Changing a minibinder against MsrA, step by step

The target is bacterial peptide methionine sulfoxide reductase MsrA: MPRLLTLLLCLCPILAMAQQTATATFAGGCFWCMEQPFDQLPGVISTTVGYTGGKTKTPTYKAVSGGKTGHTEAVQIVYDPSKVSYKELLAIYWRNIDPTVSNKQFCDKGSQYRAEIFYHNQQQKQLAQQSKQDIINSKQVPKVVTPITKASKFYPAEDYHQNYYEKNPVRYKLYRKLCGRDKRLDELWD

The starting design is a 64-residue minibinder: HHHHDDDEFEEILEEMAEEMMKIIEELNENSDDDDEEIAQKAHKLMFKMIDIMEKFVKDYYENQ

Structure prediction before any mutation:
Amino acid sequence: MPRLLTLLLCLCPILAMAQQTATATFAGGCFWCMEQPFDQLPGVISTTVGYTGGKTKTPTYKAVSGGKTGHTEAVQIVYDPSKVSYKELLAIYWRNIDPTVSNKQFCDKGSQYRAEIFYHNQQQKQLAQQSKQDIINSKQVPKVVTPITKASKFYPAEDYHQNYYEKNPVRYKLYRKLCGRDKRLDELWD
Amino acid sequence: HHHHDDDEFEEILEEMAEEMMKIIEELNENSDDDDEEIAQKAHKLMFKMIDIMEKFVKDYYENQ
């Protein structure tokens, strides 16, 4: 009787730990394109596209697109760290951005379309910095200028931007092609 | 005939998209800091191209 009760008490902390989540925030230009590689990844619970890294409050798509809010388009990822690690998310992130340019990504020019890693804690900062240094040391690309910055408030974008690659597959594929995103990614990483 | 015609249509689409991409690349390469208005117009042109191509794709498959 007492040992059975003790066993039940030991199981409760394990079940509580299995429900922990973590948050990652990445910018890499058009947030339609940034959502797709993460949204269906095992261990990712949700993705939200939005605006962050600027100073204006309650930014809209139109305001951010004007390029004067300081915000960038970004994806925020809620994930189960027992199923996918931040290191694994970083590996996917780097393969999906151009690390050689500032204040643009592919066909989208402006600080609102910059690449940036927004860390939420010290461990994420250290892992992001190490991943950047590993790419520099590999010499696979001529330079890595992608900033690594402390996360600030994230503002979800309007609903029609969420899951755009799934809701508007023809338009999304055409945009991605005409922007030259995959052609440039192949030049950088393949 | 469905597979054969669709393959040819998709090849035409790919060729059209490739040429449009080259136009957008050239416009972006030729803009400078004082021409940010031109870069914004090139972005608008790209979305007009997308509108046209999306209609072309939808019209083809709706007429199958």
């Amino acid at each position: 009787m007492p040992r059975l009760l003790t066993l039940l008490l030991c199981l409760c902390p394990i079940l509580a730990m299995a429900q922990q989540t973590a948050t990652a925030t990445f910018a890499g230009g058009c947030f339609w394109c940034m959502e797709q590689p993460f949204d269906q990844l095992p261990g990712v619970i949700s993705t939200t596209v939005g605006y962050t890294g600027g100073k204006t409050k309650t930014p809209t798509y139109k305001a951010v697109s004007g390029g004067k809010t300081g915000h960038t388009e970004a994806v925020q990822i809620v994930y189960d760290p027992s199923k996918v690690s931040y290191k694994e998310l970083l590996a996917i992130y780097w393969r999906n951005i151009d690390p050689t340019v500032s204040n643009k990504q592919f066909c989208d020019k402006g600080s609102q379309y910059r690449a940036e890693i927004f860390y939420h804690n010290q461990q994420q900062k250290q892992l992001a910095q190490q991943s950047k240094q590993d790419i520099i040391n590999s010499k696979q690309v001529p330079k890595v200028v992608t900033p690594i910055t402390k996360a600030s408030k994230f503002y979800p974008a309007e609903d029609y931007h969420q899951n755009y690659y799934e809701k508007n597959p023809v338009r999304y594929k055409l945009y991605r092609k005409l922007c030259g995103r995959d052609k440039r990614l192949d030049e950088l990483w393949d | 005939h469905h597979h054969h015609d669709d393959d040819e249509f998709e090849e035409i689409l790919e060729e059209m998209a490739e040429e449009m991409m080259k136009i957008i690349e050239e416009l972006n390469e030729n803009s400078d800091d004082d021409d940010e208005e031109i870069a914004q117009k090139a972005h608008k042109l790209m979305f007009k191209m997308i509108d046209i191509m999306e209609k072309f794709v939808k019209d083809y498959y709706e007429n199958q």

The site on the target includes a helical stretch from Val170 to Cys179, loop residues from Cys107 to Tyr113, and Trp32 and Tyr61. The binder meets it with two helices. The first lies against the target's Lys177, Leu178 and Lys183, while the second runs from Asp108 across Tyr175 to Arg171.

The structures and the effects on binding are all computed, not measured. Each step changes the binder and compares it with the best design so far, called the template.

Step 1. Q: What's the verdict on proline in place of Ala17, asparagine in place of Glu18, isoleucine in place of Met21 and lysine in place of Met46? A: Unfavourable, with weaker predicted binding. Lys46 gains a salt bridge to the target's Asp108 but gives up methionine's packing against Cys107, Tyr175, Leu178 and Cys179. The binder shifts, and its first helix loses the salt bridges to Lys177 and Lys183. Proline may disrupt that helix, though no single change can be blamed.

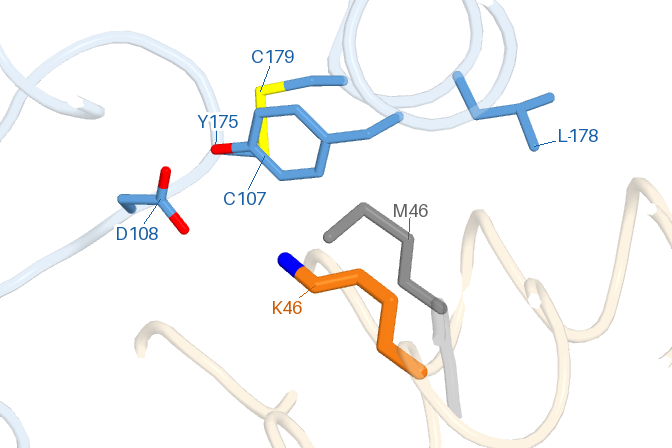
Lysine in place of Met46 near the target's Asp108, Tyr175 and Leu178, with the old side chain gray, the new one orange and target residues blue. Only one of the repeated predictions is pictured each time, with dashes for its possible hydrogen bonds; the discussion ignores those that don't recur across predictions.

Step 2. Q: Does methionine in place of Glu14 leave binding unchanged? A: No, predicted binding goes down. Glu14, on the first helix, forms a salt bridge with the target's Lys177. Methionine still rests against that lysine, but greasy contact seems a poor substitute for an opposite charge.

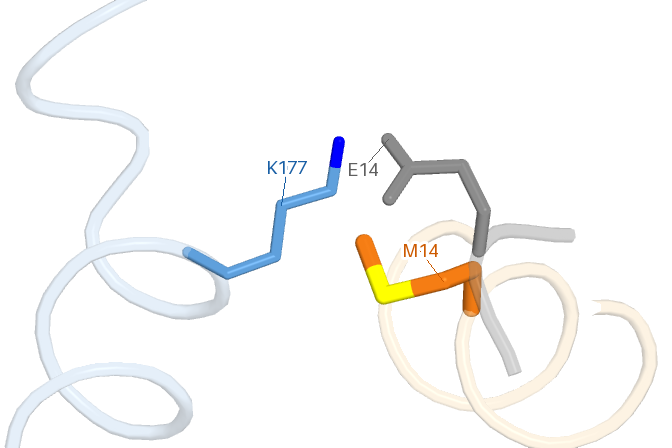
Methionine in place of Glu14, with the target's Lys177.

Step 3. Q: Quick question: does aspartate in place of Met46 make the binder bind better? A: No, it is predicted to bind far worse, and its position on the target becomes uncertain. Met46, on the second helix, nestles among the target's Cys107, Tyr175, Leu178 and Cys179. A short, charged side chain probably cannot fill that nonpolar space, and would be costly to bury there.

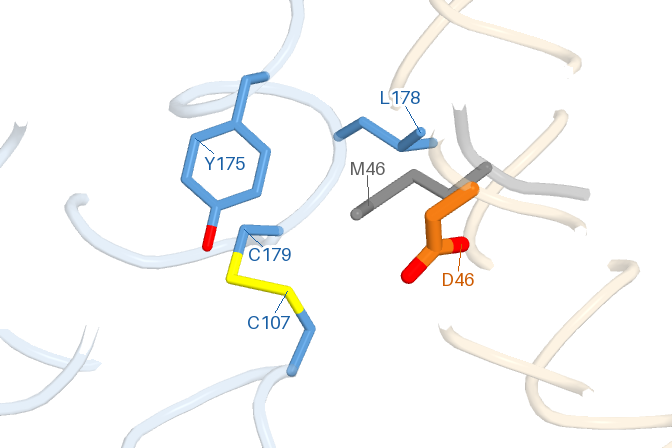
Aspartate in place of Met46, with the target's Cys107, Tyr175, Leu178 and Cys179.

Step 4. Q: Does the variant with lysine in place of Glu14 bind more tightly or more loosely than the template? A: More loosely, by prediction. Lys14 finds no lasting partner, and the binder's Met49 slips off the target's Leu178. Both a neutral and a positive replacement now fall short, suggesting that the target's Lys177 favors a negative charge here.

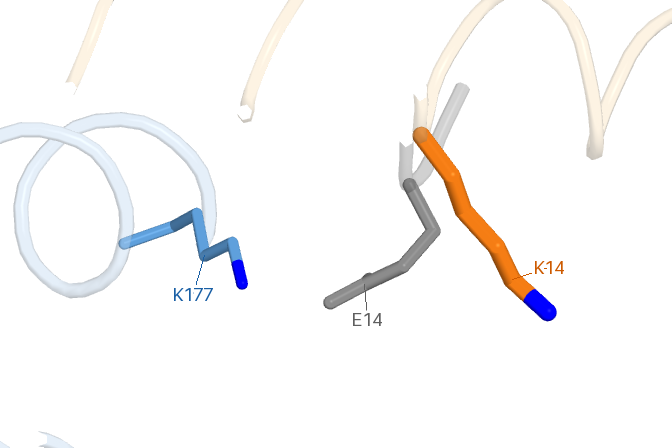
Lysine in place of Glu14, with the target's Lys177.

Step 5. Q: What's the verdict on aspartate in place of Glu18, lysine in place of Glu25, threonine in place of Ile50 and lysine in place of Asp51? A: Very unfavourable, with much weaker predicted binding and no reliable placement. The new lysines reverse charges that pair with the target's Lys183 and Arg171 in the template. Threonine also brings a polar group to where Ile50 meets Arg171, Leu174 and Tyr175. Any of these could contribute.

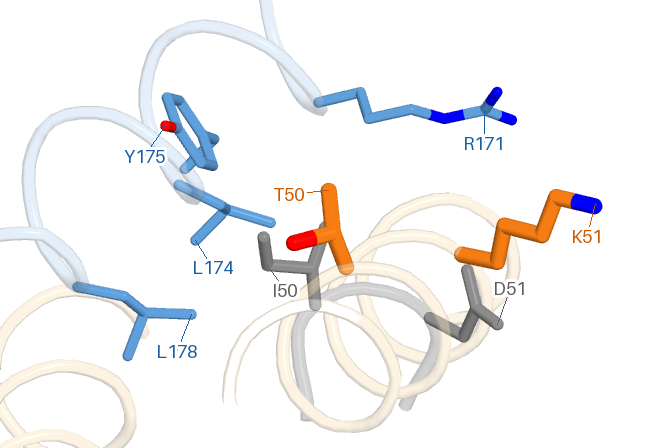
Threonine in place of Ile50 and lysine in place of Asp51, with the target's Arg171, Leu174 and Tyr175.

Step 6. Q: Is binding unchanged with isoleucine in place of Ala39, proline in place of Phe47, alanine in place of Ile50 and aspartate in place of Glu54? A: No, predicted binding falls sharply, and the binder has no settled position. All four lie in the second helix, which proline is likely to distort. The set also removes the ring that contacts the target's Trp32 and Tyr175, and shortens two side chains that reach Arg171.

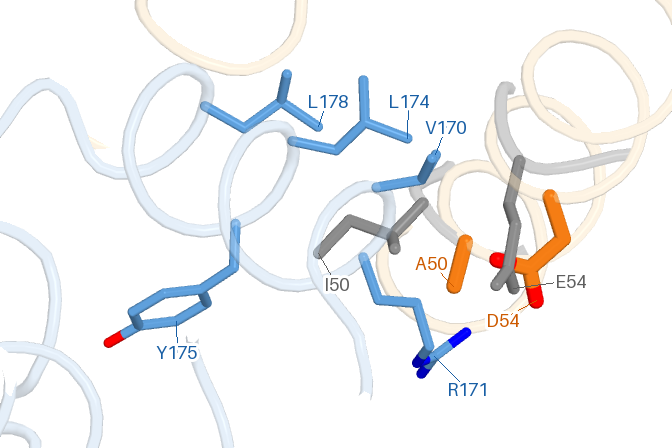
Alanine in place of Ile50 and aspartate in place of Glu54, overlaid on the template's pose near the target's Arg171, Leu174 and Tyr175.

Step 7. Q: Does the binder do better with methionine in place of Glu25, valine in place of Met46, leucine in place of Phe47 and asparagine in place of Met53? A: No, it is predicted to bind far worse, with no dependable pose. Valine and leucine are hydrophobic, but may be too small to cover the target's Tyr175 and its neighbours. The same set puts a polar side chain where Met53 meets Leu174 and removes the charge facing Lys183, so the cause stays open.

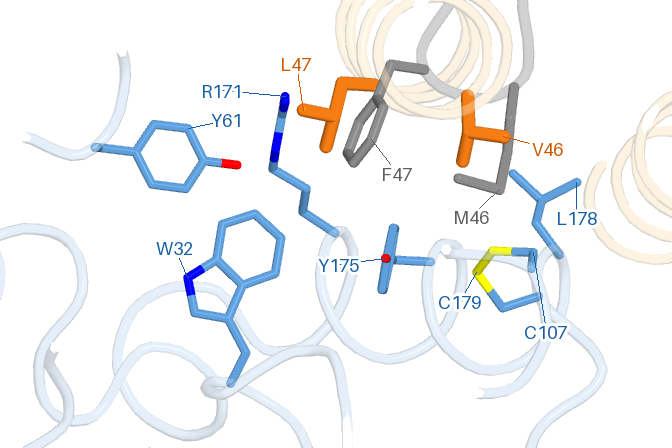
Valine in place of Met46 and leucine in place of Phe47, with the target's Trp32, Cys107, Tyr175 and Leu178.

Step 8. Q: Is binding tighter or looser with proline in place of Glu14, leucine in place of both Met49 and Ile50, and phenylalanine in place of Met53? A: Much looser, as modelled. Leu50 keeps isoleucine's contacts and adds the target's Leu178, which Phe53 also reaches and Leu49 lets go. Meanwhile the first helix loses both salt bridges to Lys177, and its Met21 leaves Gly180 and Lys183. Those losses may outweigh the new packing.

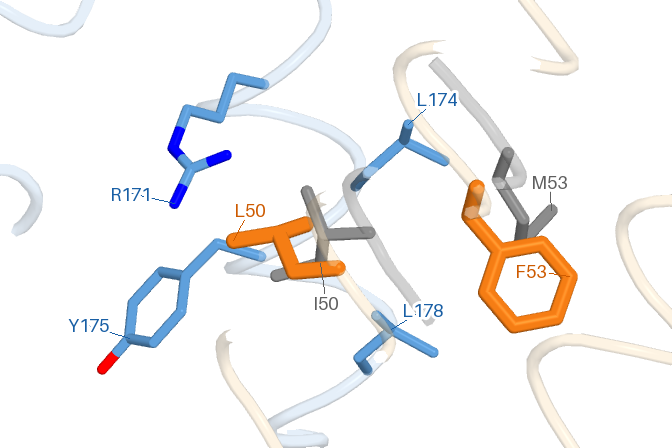
Leucine in place of Ile50 and phenylalanine in place of Met53, with the target's Leu174, Tyr175 and Leu178.

Step 9. Q: What's the verdict on methionine in place of Glu18? A: Unfavourable, with weaker binding expected. Glu18 sits one helical turn from Glu14 and shares the target's Lys177 with it. Methionine only grazes that lysine, and the binder's Met49 loses hold of Leu178. A new hydrogen bond from the binder's Asn28 to the backbone of Cys107 apparently does not compensate.

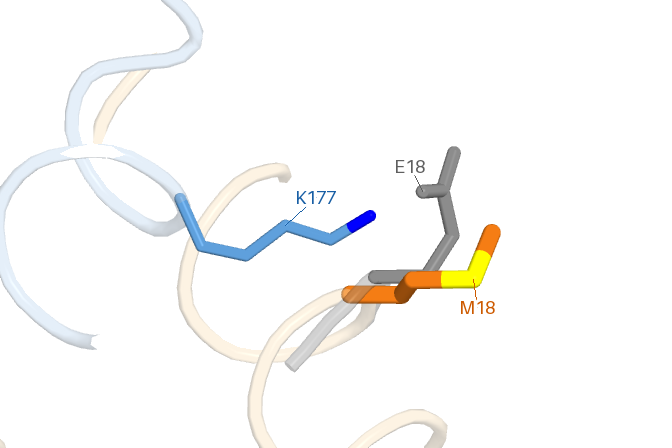
Methionine in place of Glu18, with the target's Lys177.

Step 10. Q: Does binding stay the same with leucine in place of Met20, arginine in place of His43, alanine in place of Met46 and tryptophan in place of Ile50? A: No, predicted binding drops steeply, and no clear pose emerges. Alanine may leave a hollow beside the target's Tyr175 and Leu178, while tryptophan may crowd the space a turn away. The individual effects, including those of Leu20 and Arg43, cannot be separated.

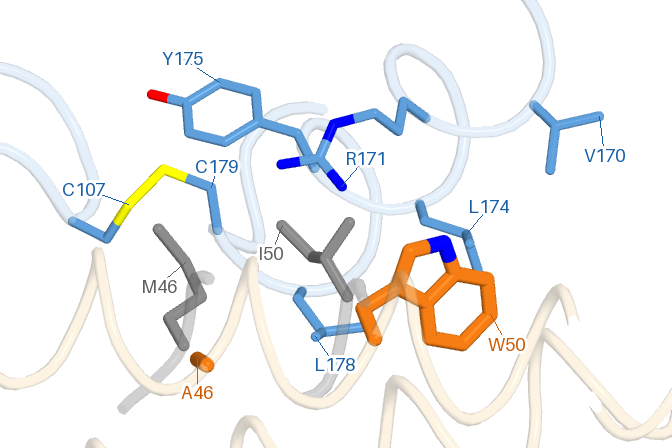
Tryptophan in place of Ile50 and alanine in place of Met46, overlaid on the template's pose near the target's Leu174, Tyr175 and Leu178.

Step 11. Q: Does binding improve with arginine in place of Glu14, lysine in place of Glu25, leucine in place of Asn28 and glutamine in place of Met46? A: No, it is predicted to be far worse, with the binder's placement in doubt. Positive charges replace the partners of the target's Lys177 and Lys183, and leucine alters a contact with Lys109. Glutamine is about as long as methionine, but its polar tip probably suits the patch around Tyr175 less well.

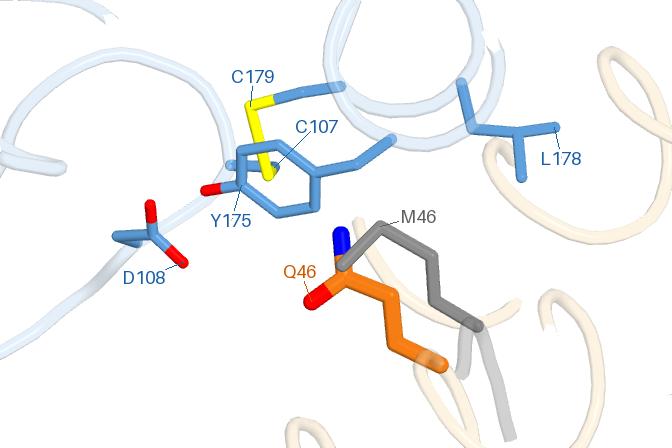
Glutamine in place of Met46, with the target's Cys107, Tyr175, Leu178 and Cys179.

Step 12. Q: Does glutamine in place of Met49 make the binder hold more tightly or more loosely than the template? A: More loosely, in the prediction. Both side chains lean from the second helix onto the target's Leu178, so the contacts alone don't explain the drop. An amide is plausibly a poorer neighbour for leucine than methionine's nonpolar end.

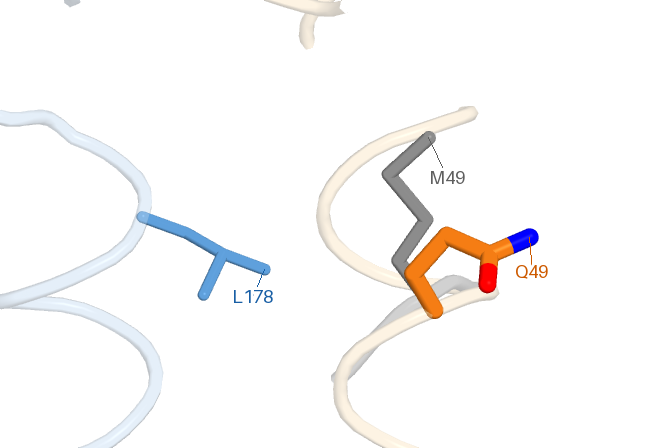
Glutamine in place of Met49, with the target's Leu178.

Step 13. Q: What's the verdict on isoleucine in place of Glu36? A: Favourable: predicted binding improves, and this variant becomes the template. Glu36, in the loop between the binder's helices, has no lasting contact with the target, and isoleucine just brushes Gly110. So light a touch hardly explains the gain. Removing a charge from an acid-rich loop may also help.

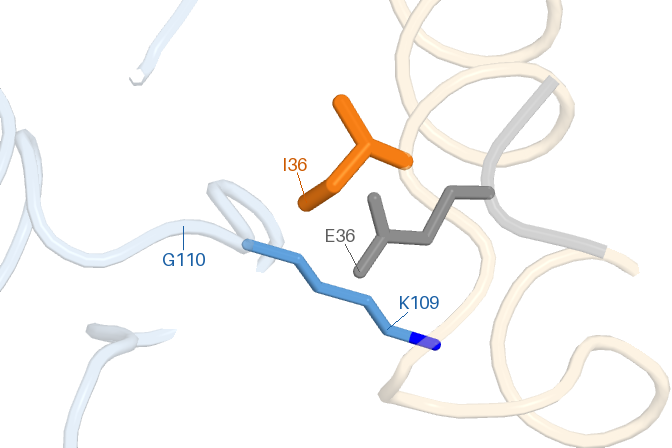
Isoleucine in place of Glu36, with the target's Lys109 and Gly110.

Step 14. Q: Is binding unchanged with tyrosine in place of both Met21 and Ser31, tryptophan in place of Glu25 and isoleucine in place of Glu54? A: No, computed binding goes down. Tyr21 keeps methionine's contacts, but Trp25 finds no partner. Tyr31 rests on the target's Lys109 without serine's hydrogen bond, and Ile54 trades a salt bridge with Arg171 for broader packing on Val170, Arg171 and Leu174. The added hydrophobic bulk seems not to repay the lost polar contacts.

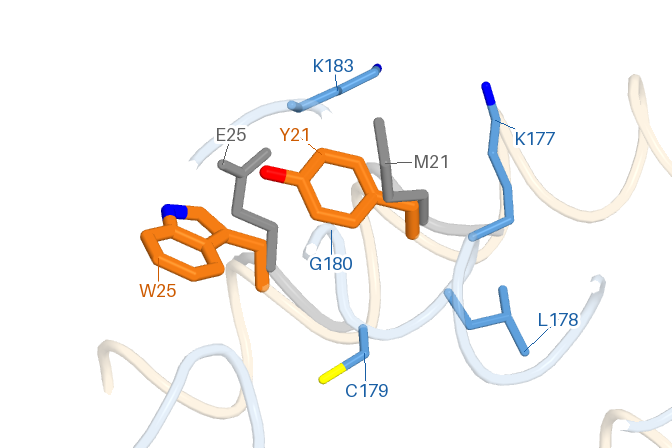
Tyrosine in place of Met21 and tryptophan in place of Glu25, with the target's Leu178, Gly180 and Lys183.

Step 15. Q: Does the binder do better with tyrosine in place of both His4 and Met49, arginine in place of His43 and leucine in place of Ile50? A: Yes, predicted binding goes up, and all four changes join Ile36 in the template. His43 offers a hydrogen bond to the target's Asp108, whereas the longer, charged arginine forms a salt bridge there and hydrogen bonds to Tyr61 and Tyr113. Leu50 adds Leu178 to its contacts, Tyr49 stays against that same leucine, and Tyr4 has no steady partner. The gain comes even though the binder's Glu18 loses its bridge to Lys177 and Met21 loses some packing. Arg43 is a tempting explanation, but no change is tested alone, and Arg43 and Leu50 each appear in an earlier set that fares badly.

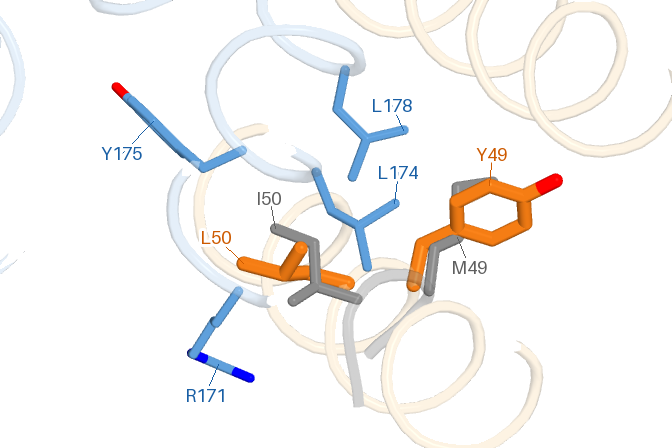
Leucine in place of Ile50 and tyrosine in place of Met49, with the target's Arg171, Leu174, Tyr175 and Leu178.

Step 16. Q: With glycine in place of Ser31, is binding tighter or looser than the template's? A: Looser, as computed. Ser31, in the binder's loop, lies against the target's Lys109 and hydrogen bonds to it through its own backbone. Glycine keeps only a faint contact, and the binder's Ile36 comes away from Gly110. Glycine's flexibility may let the loop drift.

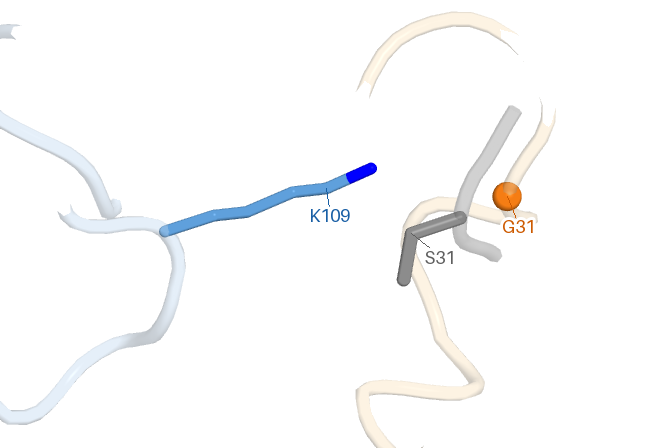
Glycine in place of Ser31, with the target's Lys109.

Step 17. Q: What's the verdict on glutamate in place of Ala39? A: Very unfavourable, with much weaker predicted binding. Ala39, early in the second helix, sits against the target's Lys109, and glutamate adds a salt bridge to it. However, the binder's Ser31 loses its hold on that lysine, and Asn28 loses its hydrogen bond to the backbone of Cys107. The larger side chain seems to win one charge pair by unsettling its neighbours.

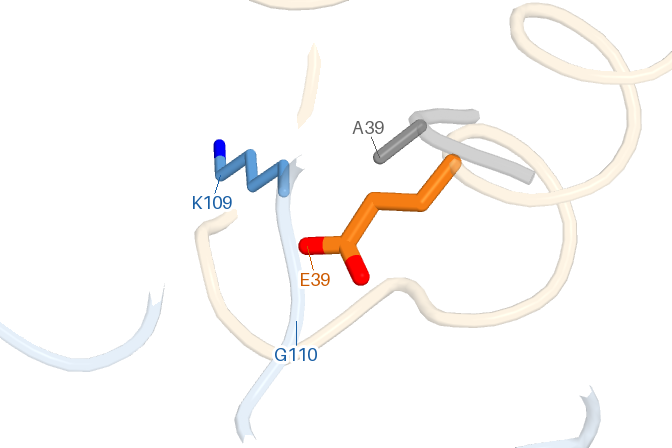
Glutamate in place of Ala39, with the target's Lys109 and Gly110.

Step 18. Q: Does glutamine in place of Glu25 leave binding unchanged? A: Yes, predicted binding is about the same, and the template keeps Glu25. This first-helix residue pairs with the target's Lys183 in the starting design, but has no steady contact in the current template. Glutamine has none either, so there is probably little to lose.

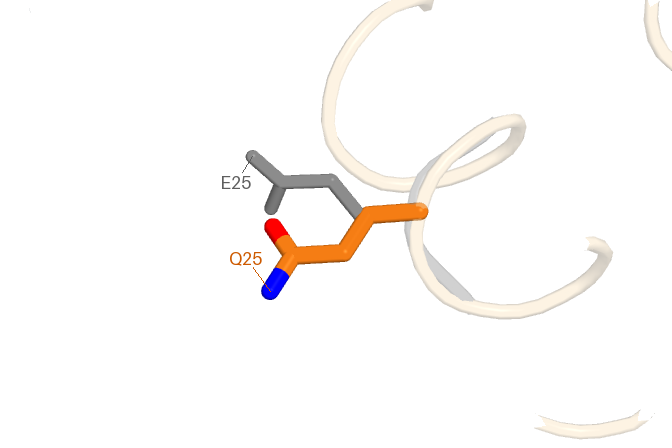
Glutamine in place of Glu25, with no target residue near enough to be drawn.

The best design overall comes from step 15 and carries Tyr4, Ile36, Arg43, Tyr49 and Leu50. It is predicted to bind better than the starting design, with a confidently modelled interface: HHHYDDDEFEEILEEMAEEMMKIIEELNENSDDDDIEIAQKARKLMFKYLDIMEKFVKDYYENQ

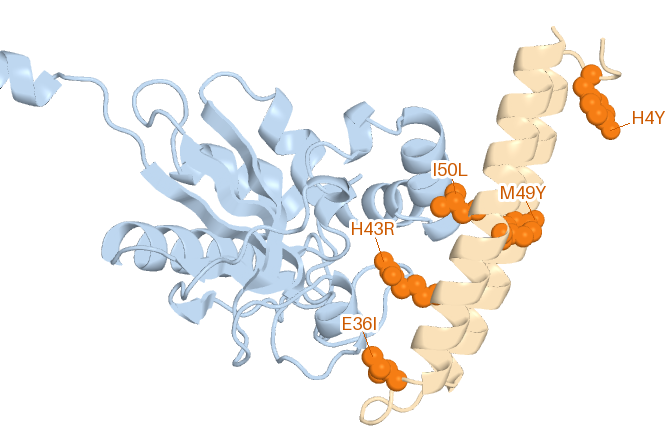
The final complex, with the target pale blue, the binder pale orange and the side chains that differ from the start as orange spheres.

So what does this target want? The predictions favor a hydrophobic face over its Trp32, Leu174, Tyr175 and Leu178, supplied by the binder's Met46, Phe47, Leu50 and Met53, with methionine or tyrosine at 49. Every variant that replaces Met46 fares worse, though only aspartate is tested alone.

Around that core, the predictions favor matched charges: an acid at binder position 14 for the target's Lys177, and Arg43 reaching Asp108, Tyr61 and Tyr113, the latter supported only as part of a set. The best design also keeps Asp51 and Glu54 against the target's Arg171. Near the target's Lys109 and Gly110, the favored binder residues are Asn28, Ser31, a small Ala39, and isoleucine over glutamate at 36.

The predictions argue against a charge at binder position 46, glutamine at 49, glycine at 31 and uncompensated loss of the acids facing Lys177. Prolines in the helices appear only in weaker-scoring sets. They also caution against glutamate at 39, where a new salt bridge comes at the expense of contacts already in place.